A minibinder and its interface with a DUF985 domain-containing protein

The target is a DUF985 domain-containing protein from the Terrabacteria group, and the binder has 68 residues. All structures and binding effects described here come from computation, not measurement.

Target sequence: MPTSADRPDRPPRAEQLDLAPHPEGGWYRQTWASPVEVMLAGPDGTTLTRPTATLILFYLPAGEFSTWHRVTWDETWVAAEGTVLLETGGDGDLPVGGERHRVGLQPDDEPHVVIPGGVWQRTLPRDDADALVSCLVSPGFDFVDLEIRGG

Starting design: RRLRFKNEEDYYRFFAYYLRAVAASGESARVKDLRKLLAEPLSEEIEKSMLEVLRKYGIEGYEFVEVR

Folding the sequences together gives this model.
Amino acid sequence: MPTSADRPDRPPRAEQLDLAPHPEGGWYRQTWASPVEVMLAGPDGTTLTRPTATLILFYLPAGEFSTWHRVTWDETWVAAEGTVLLETGGDGDLPVGGERHRVGLQPDDEPHVVIPGGVWQRTLPRDDADALVSCLVSPGFDFVDLEIRGG
Amino acid sequence: RRLRFKNEEDYYRFFAYYLRAVAASGESARVKDLRKLLAEPLSEEIEKSMLEVLRKYGIEGYEFVEVR
């Protein structure tokens, strides 16, 4: 029955939504990039051109998590299914555990949370439930903006 | 020799899983550093670590290209 398109490493929900593994952890797909662009100053005085925003679906199966990472620009987490346990880690060279947020749709959850650019963030694993969010980055995300830290 | 990918899907699968493996070992990883690494001939040690990821996740759309 299984044939050529089988991907046994992909959880069923990630397969349903056609998601790929994200380097930070979890599963994602970019669903939109704004056709409106903005010009930004680059690190050596050059000009970067970026969409004004990009949007992904981001899925965390039970037991998976997003490791410590930071993005140059603001990232907004918008709840869709379940609850993500999100922790900020400050804006220093190394992440230091800090404020925690429950991003979700339950009465005590925050339906969306904005993480400022340059601030370390991670999720804490949930062994008992999956979660799905949208993540919007503005200005638009490029992988050159991403730094991942183990430990 | 260098590692080259035959299609974008396998490149991005490798990209994600390799960076996860680096982070799991307690190291820091930036995407631009991996891109630089793939643009040059690989050390034997790095090639072995990349092969381990390729085999573990069944990524087949790659080749090694001799440079010298």

The starting design lays its first helix across target P21, H22 and P23, touching this stretch through F15, A16, Y17 and L19. On the same helix, R20 hydrogen-bonds to the backbone of target H22 and G26, while E9 forms a salt bridge with target R7 and binder R13 rests against that same arginine. In a binder loop, A29 makes a backbone hydrogen bond with target I148, and R30 pairs with target E147. V31, in the binder's second helix, lies against target F143.

1. Following S28T, the binder is predicted to bind more strongly. The serine in this binder loop only grazes target E147, I148 and R149. Threonine packs against E147 and R149 and hydrogen-bonds to R149, as the backbone of binder G26 now does too. The added methyl group probably helps the loop fit more closely. S28T is carried forward.

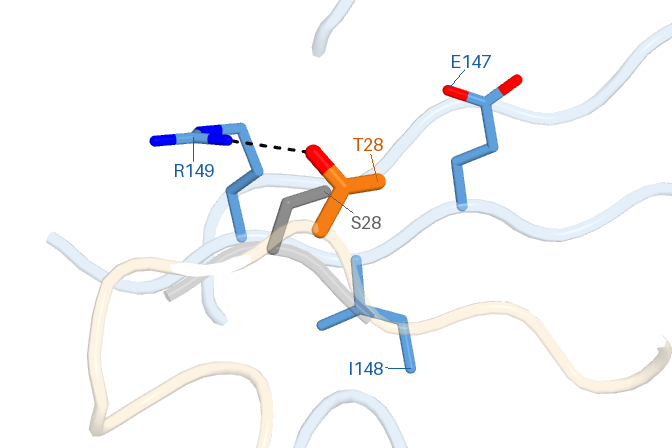
S28T beside target E147, I148 and R149, with the old side chain gray, the new one orange and target residues blue. The close-ups each come from a single predicted structure, whose polar contacts are dashed; a bond that most other predictions lack is treated as absent in the text.

2. The prediction for R20Q with R30E is a large loss of affinity against the best design so far. One mutation replaces the arginine that bonds to the target backbone, and the other puts a negative charge where the binder faces target E147. Either could hurt, but the variant cannot be placed reliably and their effects are not separated. Neither is kept.

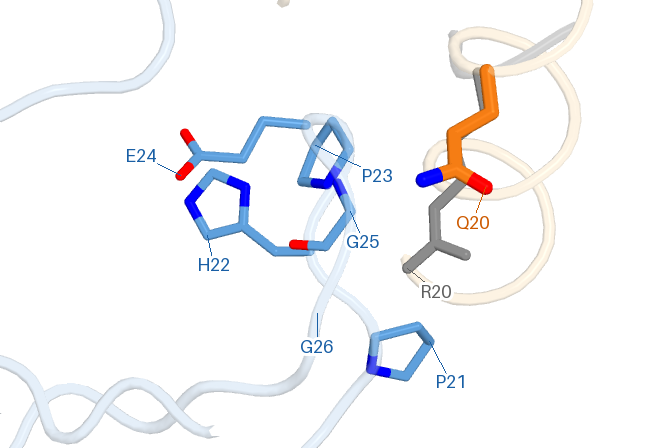
R20Q laid onto the earlier design's pose, with target P21, H22, P23, E24, G25 and G26.

3. In this binder, K56A leaves predicted binding about the same. The position is in the third helix, and neither lysine nor alanine keeps a steady contact with the target, which likely explains the indifference. The binder retains K56.

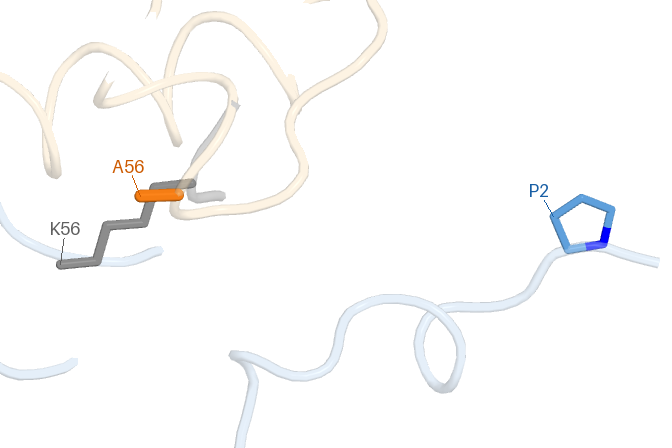
K56A, shown with target P2.

4. In the A29R variant, the modelled interaction with the target is weakened. This loop position keeps its bond to target I148, which needs only backbone atoms. Arginine adds no contact, and binder A23 loses its packing against target R149, suggesting that the long, charged side chain disturbs the fit nearby. Alanine stays.

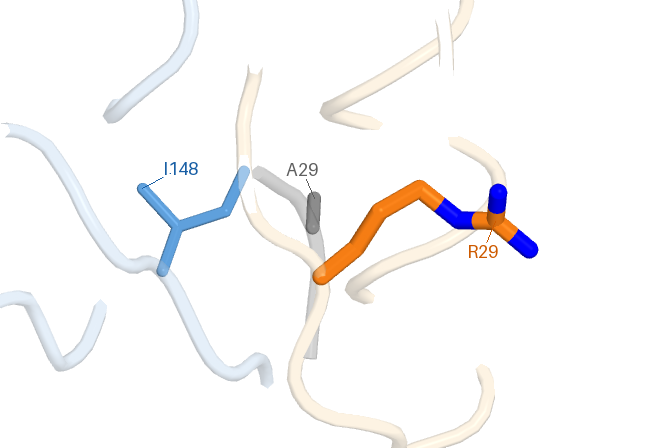
A29R, shown with target I148.

5. Following R20M, the binder is expected to bind far more weakly, and its position on the target becomes uncertain. Methionine can mimic the nonpolar stem of arginine, but it cannot donate hydrogen bonds to the backbone of target H22 and G26. Those bonds probably anchor the first helix, which would also fit the result with the shorter glutamine in round 2. Arginine stays.

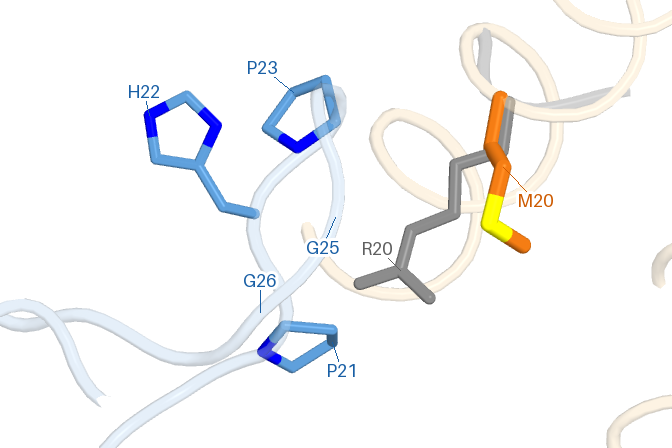
R20M laid onto the earlier design's pose, with target P21, H22, P23, G25 and G26.

6. Together, A16Y and V31I are computed to reduce affinity sharply, and no dependable bound arrangement emerges. Binder A16 nestles against target P21, H22 and P23, where a tyrosine ring may not fit. Isoleucine is a modest enlargement of the valine facing target F143. Crowding by tyrosine is the likelier cause, though neither mutation is tested alone. Both are dropped.

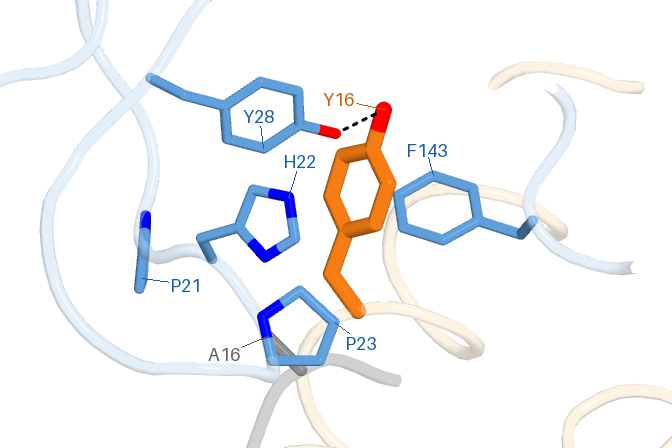
A16Y, shown with target P21, H22, P23, Y28 and F143.

7. In this binder, G58S greatly reduces predicted binding. The loop glycine has no lasting contact with the target, so contacts do not explain why the variant lacks a reliable placement. Glycine allows backbone angles that other residues resist, and the binder's fold may need them here. Glycine stays.

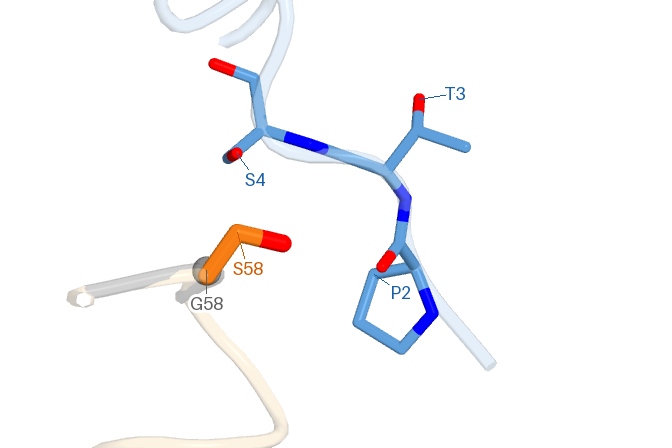
G58S laid onto the earlier design's pose, with target P2, T3 and S4.

8. In the variant carrying R13V and R30V, the modelled interaction is much weaker. Binder V13 packs against target R7 and P21, while binder V30 touches target E147 without the former salt bridge. The binder also shifts: its Y12 reaches target F143, but its R20 loses contact with target P23, and its A23 with target I148 and R149. This rearrangement may cost more than the new packing returns. Neither mutation is kept.

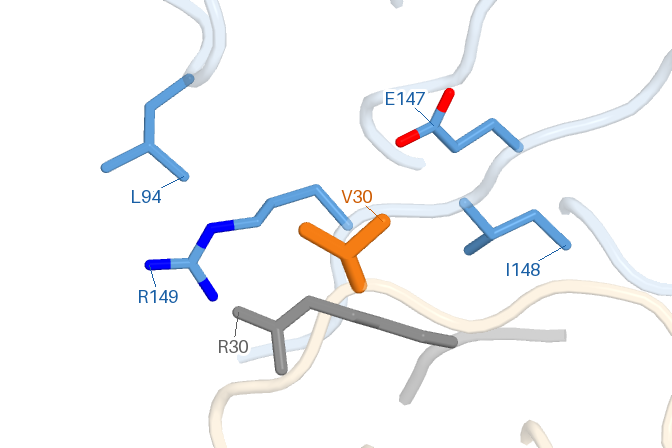
R30V, with the old binder laid onto the new pose beside target L94, E147, I148 and R149.

9. Following R30V alone, the binder is predicted to bind more weakly. Where arginine packs against target E147 and pairs with its charge, valine hardly reaches it, and a short nonpolar side chain seems a poor partner for this acid. The loss is smaller than in round 8, so R13V appears to add to the damage in that combination. The binder retains R30.

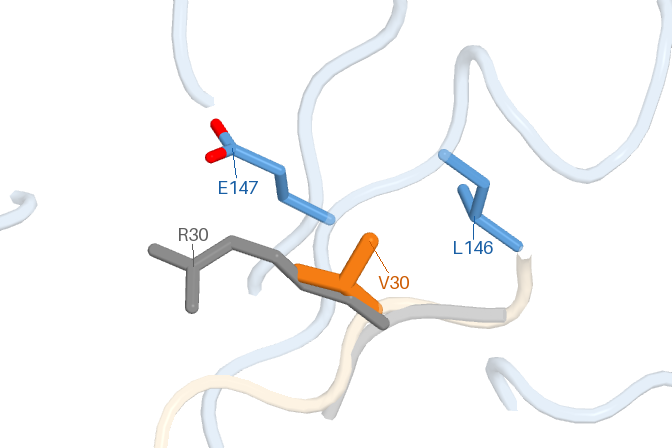
R30V, shown with target L146 and E147.

10. V31L is computed to be roughly neutral for affinity. Leucine rests against target F143 just as valine does, so this position in the second helix seems to accept either aliphatic shape beside the aromatic ring. The best design so far keeps valine.

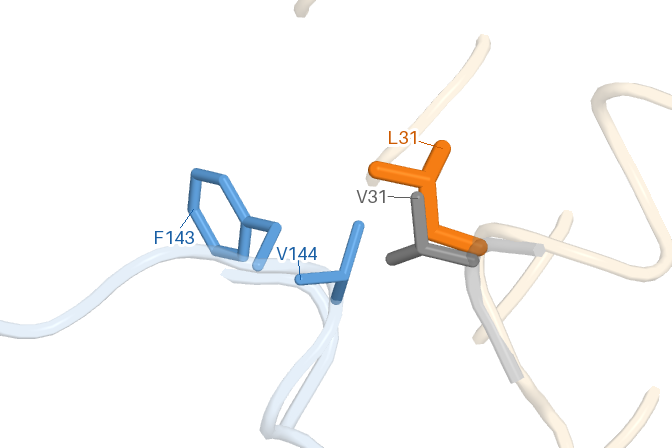
V31L, shown with target F143 and V144.

11. In this binder, R13I with R35N boosts predicted binding. Binder R13 holds a positive charge close to target R7, and isoleucine replaces that likely repulsion with packing. In the second helix, R35 only brushes target D142 and V144, and asparagine only V144. Binder V31 gains contact with target V144, while binder Y17 loses a hydrogen bond to target D9. Charge relief is a plausible explanation, but the gain belongs to the pair, and both are carried forward.

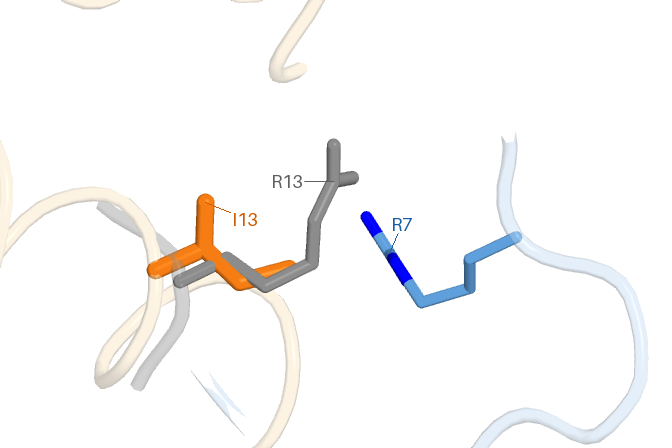
R13I, shown with target R7.

12. In the T28I variant, the modelled interaction is essentially preserved. Isoleucine gives up the hydrogen bond to target R149 but still packs against it and target E147. Threonine and isoleucine both branch close to the backbone, so the advantage over serine may owe more to shape than to the hydrogen bond. Threonine stays.

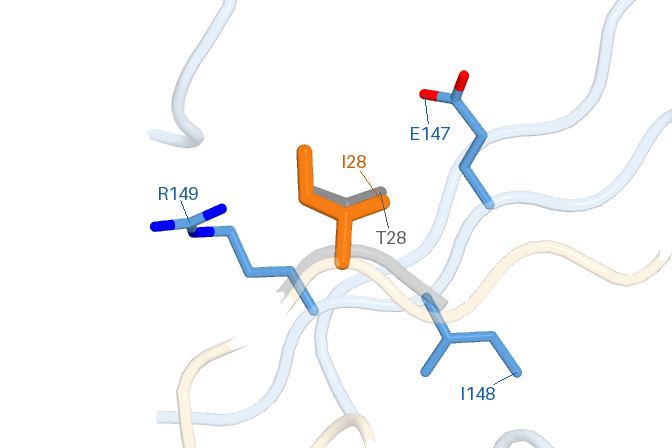
T28I, shown with target E147, I148 and R149.

13. Following T28K, the binder is expected to bind far more weakly. Lysine still touches target E147 and R149, but it brings a positive charge close to the latter. Binder G26 loses its backbone hydrogen bond to R149, and binder R30 its salt bridge with E147. Repulsion probably unsettles the whole loop, and the mutation is dropped.

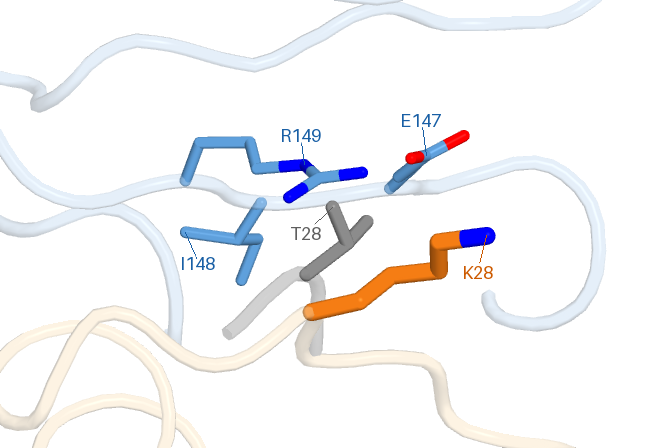
T28K, shown with target E147, I148 and R149.

14. The prediction for F15M is enhanced affinity. From the first helix, methionine touches target P23 and F143, the same partners as phenylalanine. Binder L19 now also reaches target I148, while binder V31 loses contact with target V144. A flexible side chain in place of a rigid ring may let the helix settle better on this nonpolar surface. F15M joins the best design so far.

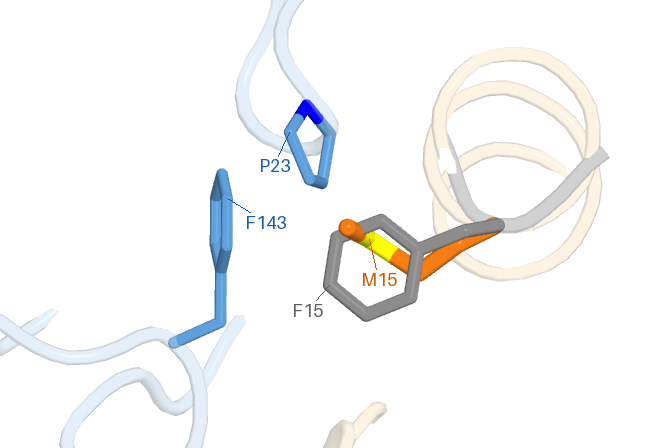
F15M, shown with target P23 and F143.

15. In this binder, L19K severely reduces predicted binding. Leucine, on the first helix, lies against target P23 and I148, whereas the lysine variant yields no trustworthy pose. The likely reason is the cost of taking a charged group out of water and setting it among nonpolar side chains. Leucine stays.

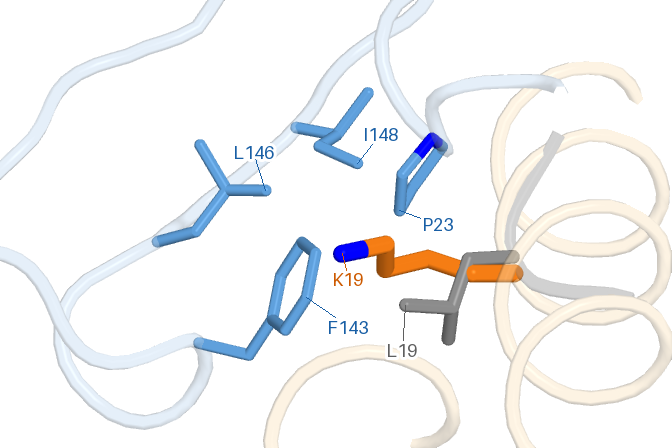
L19K laid onto the earlier design's pose, with target P23, F143, L146 and I148.

16. In the R30T variant, the computed interaction is about as strong as before. Threonine packs against target E147 without a salt bridge, and binder T28 loses its contact with that glutamate. The charge pair therefore seems dispensable here. Threonine may suit the site better than valine because it is polar, although the two are tested in different backgrounds. The binder retains R30.

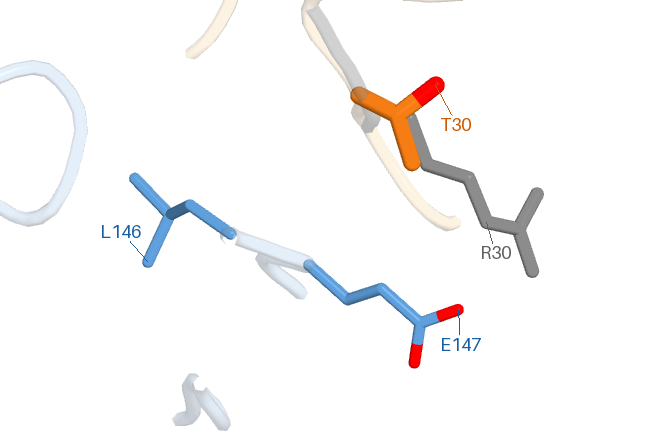
R30T, shown with target L146 and E147.

17. Following I13L, the binder is predicted to bind about as strongly as before. Both isomers pack against target R7 and P21, so the exact branching seems unimportant. Binder A16 loses contact with target H22, and binder R20 with target G25, at no evident cost. Isoleucine stays.

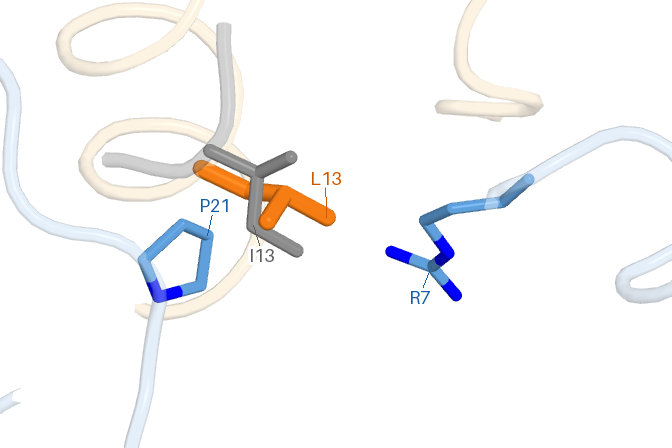
I13L, shown with target R7 and P21.

18. I13V is computed to be roughly neutral for affinity. The smaller valine still reaches target R7 and P21, and binder V31 regains contact with target V144. Since valine is tolerated here, the large loss in round 8 probably reflects its combination with R30V in that earlier design. Isoleucine is retained.

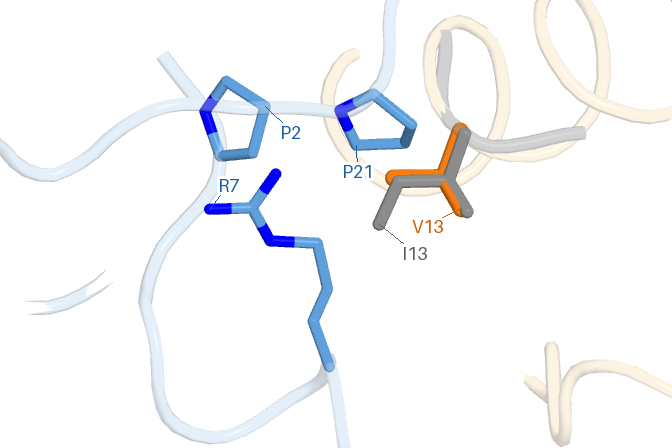
I13V, shown with target P2, R7 and P21.

The best design overall is the one from round 14. It carries R13I, F15M, S28T and R35N, and its predicted binding ranks far above that of the start, with a confidently modelled interface.

Final design: RRLRFKNEEDYYIFMAYYLRAVAASGETARVKDLNKLLAEPLSEEIEKSMLEVLRKYGIEGYEFVEVR

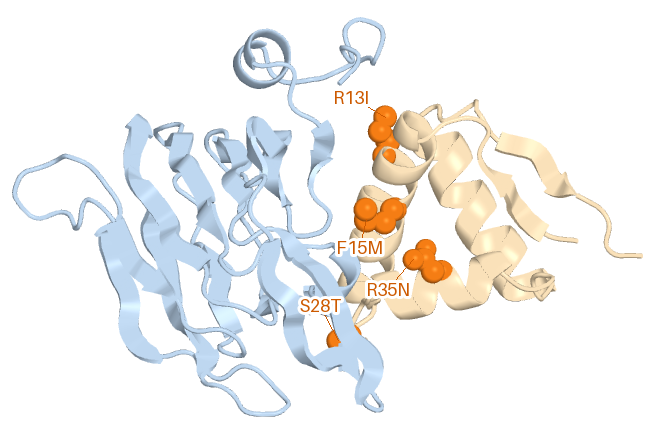
The whole final complex, with the target pale blue, the binder pale orange and the side chains that differ from the start as orange spheres.

The predictions favor a binder whose first helix covers target P21 to P23 with a largely nonpolar face. On that helix, they favor methionine over phenylalanine at 15, leucine at 19, probably a small residue at 16, and arginine at 20 to bond with the target backbone. Near target R7, the best design keeps the salt bridge from binder E9 and has an aliphatic residue at 13, where isoleucine, leucine and valine do about equally well. Valine or leucine at binder position 31 suits target F143.

The other main contact is the binder loop along target E147 to R149. Here the predictions favor threonine or isoleucine at binder position 28, alanine over arginine at 29, and arginine or threonine at 30. The binder changes to avoid are lysine at 19 or 28, valine at 30, loss of the arginine at 20 and, away from the interface, serine in place of the glycine at 58.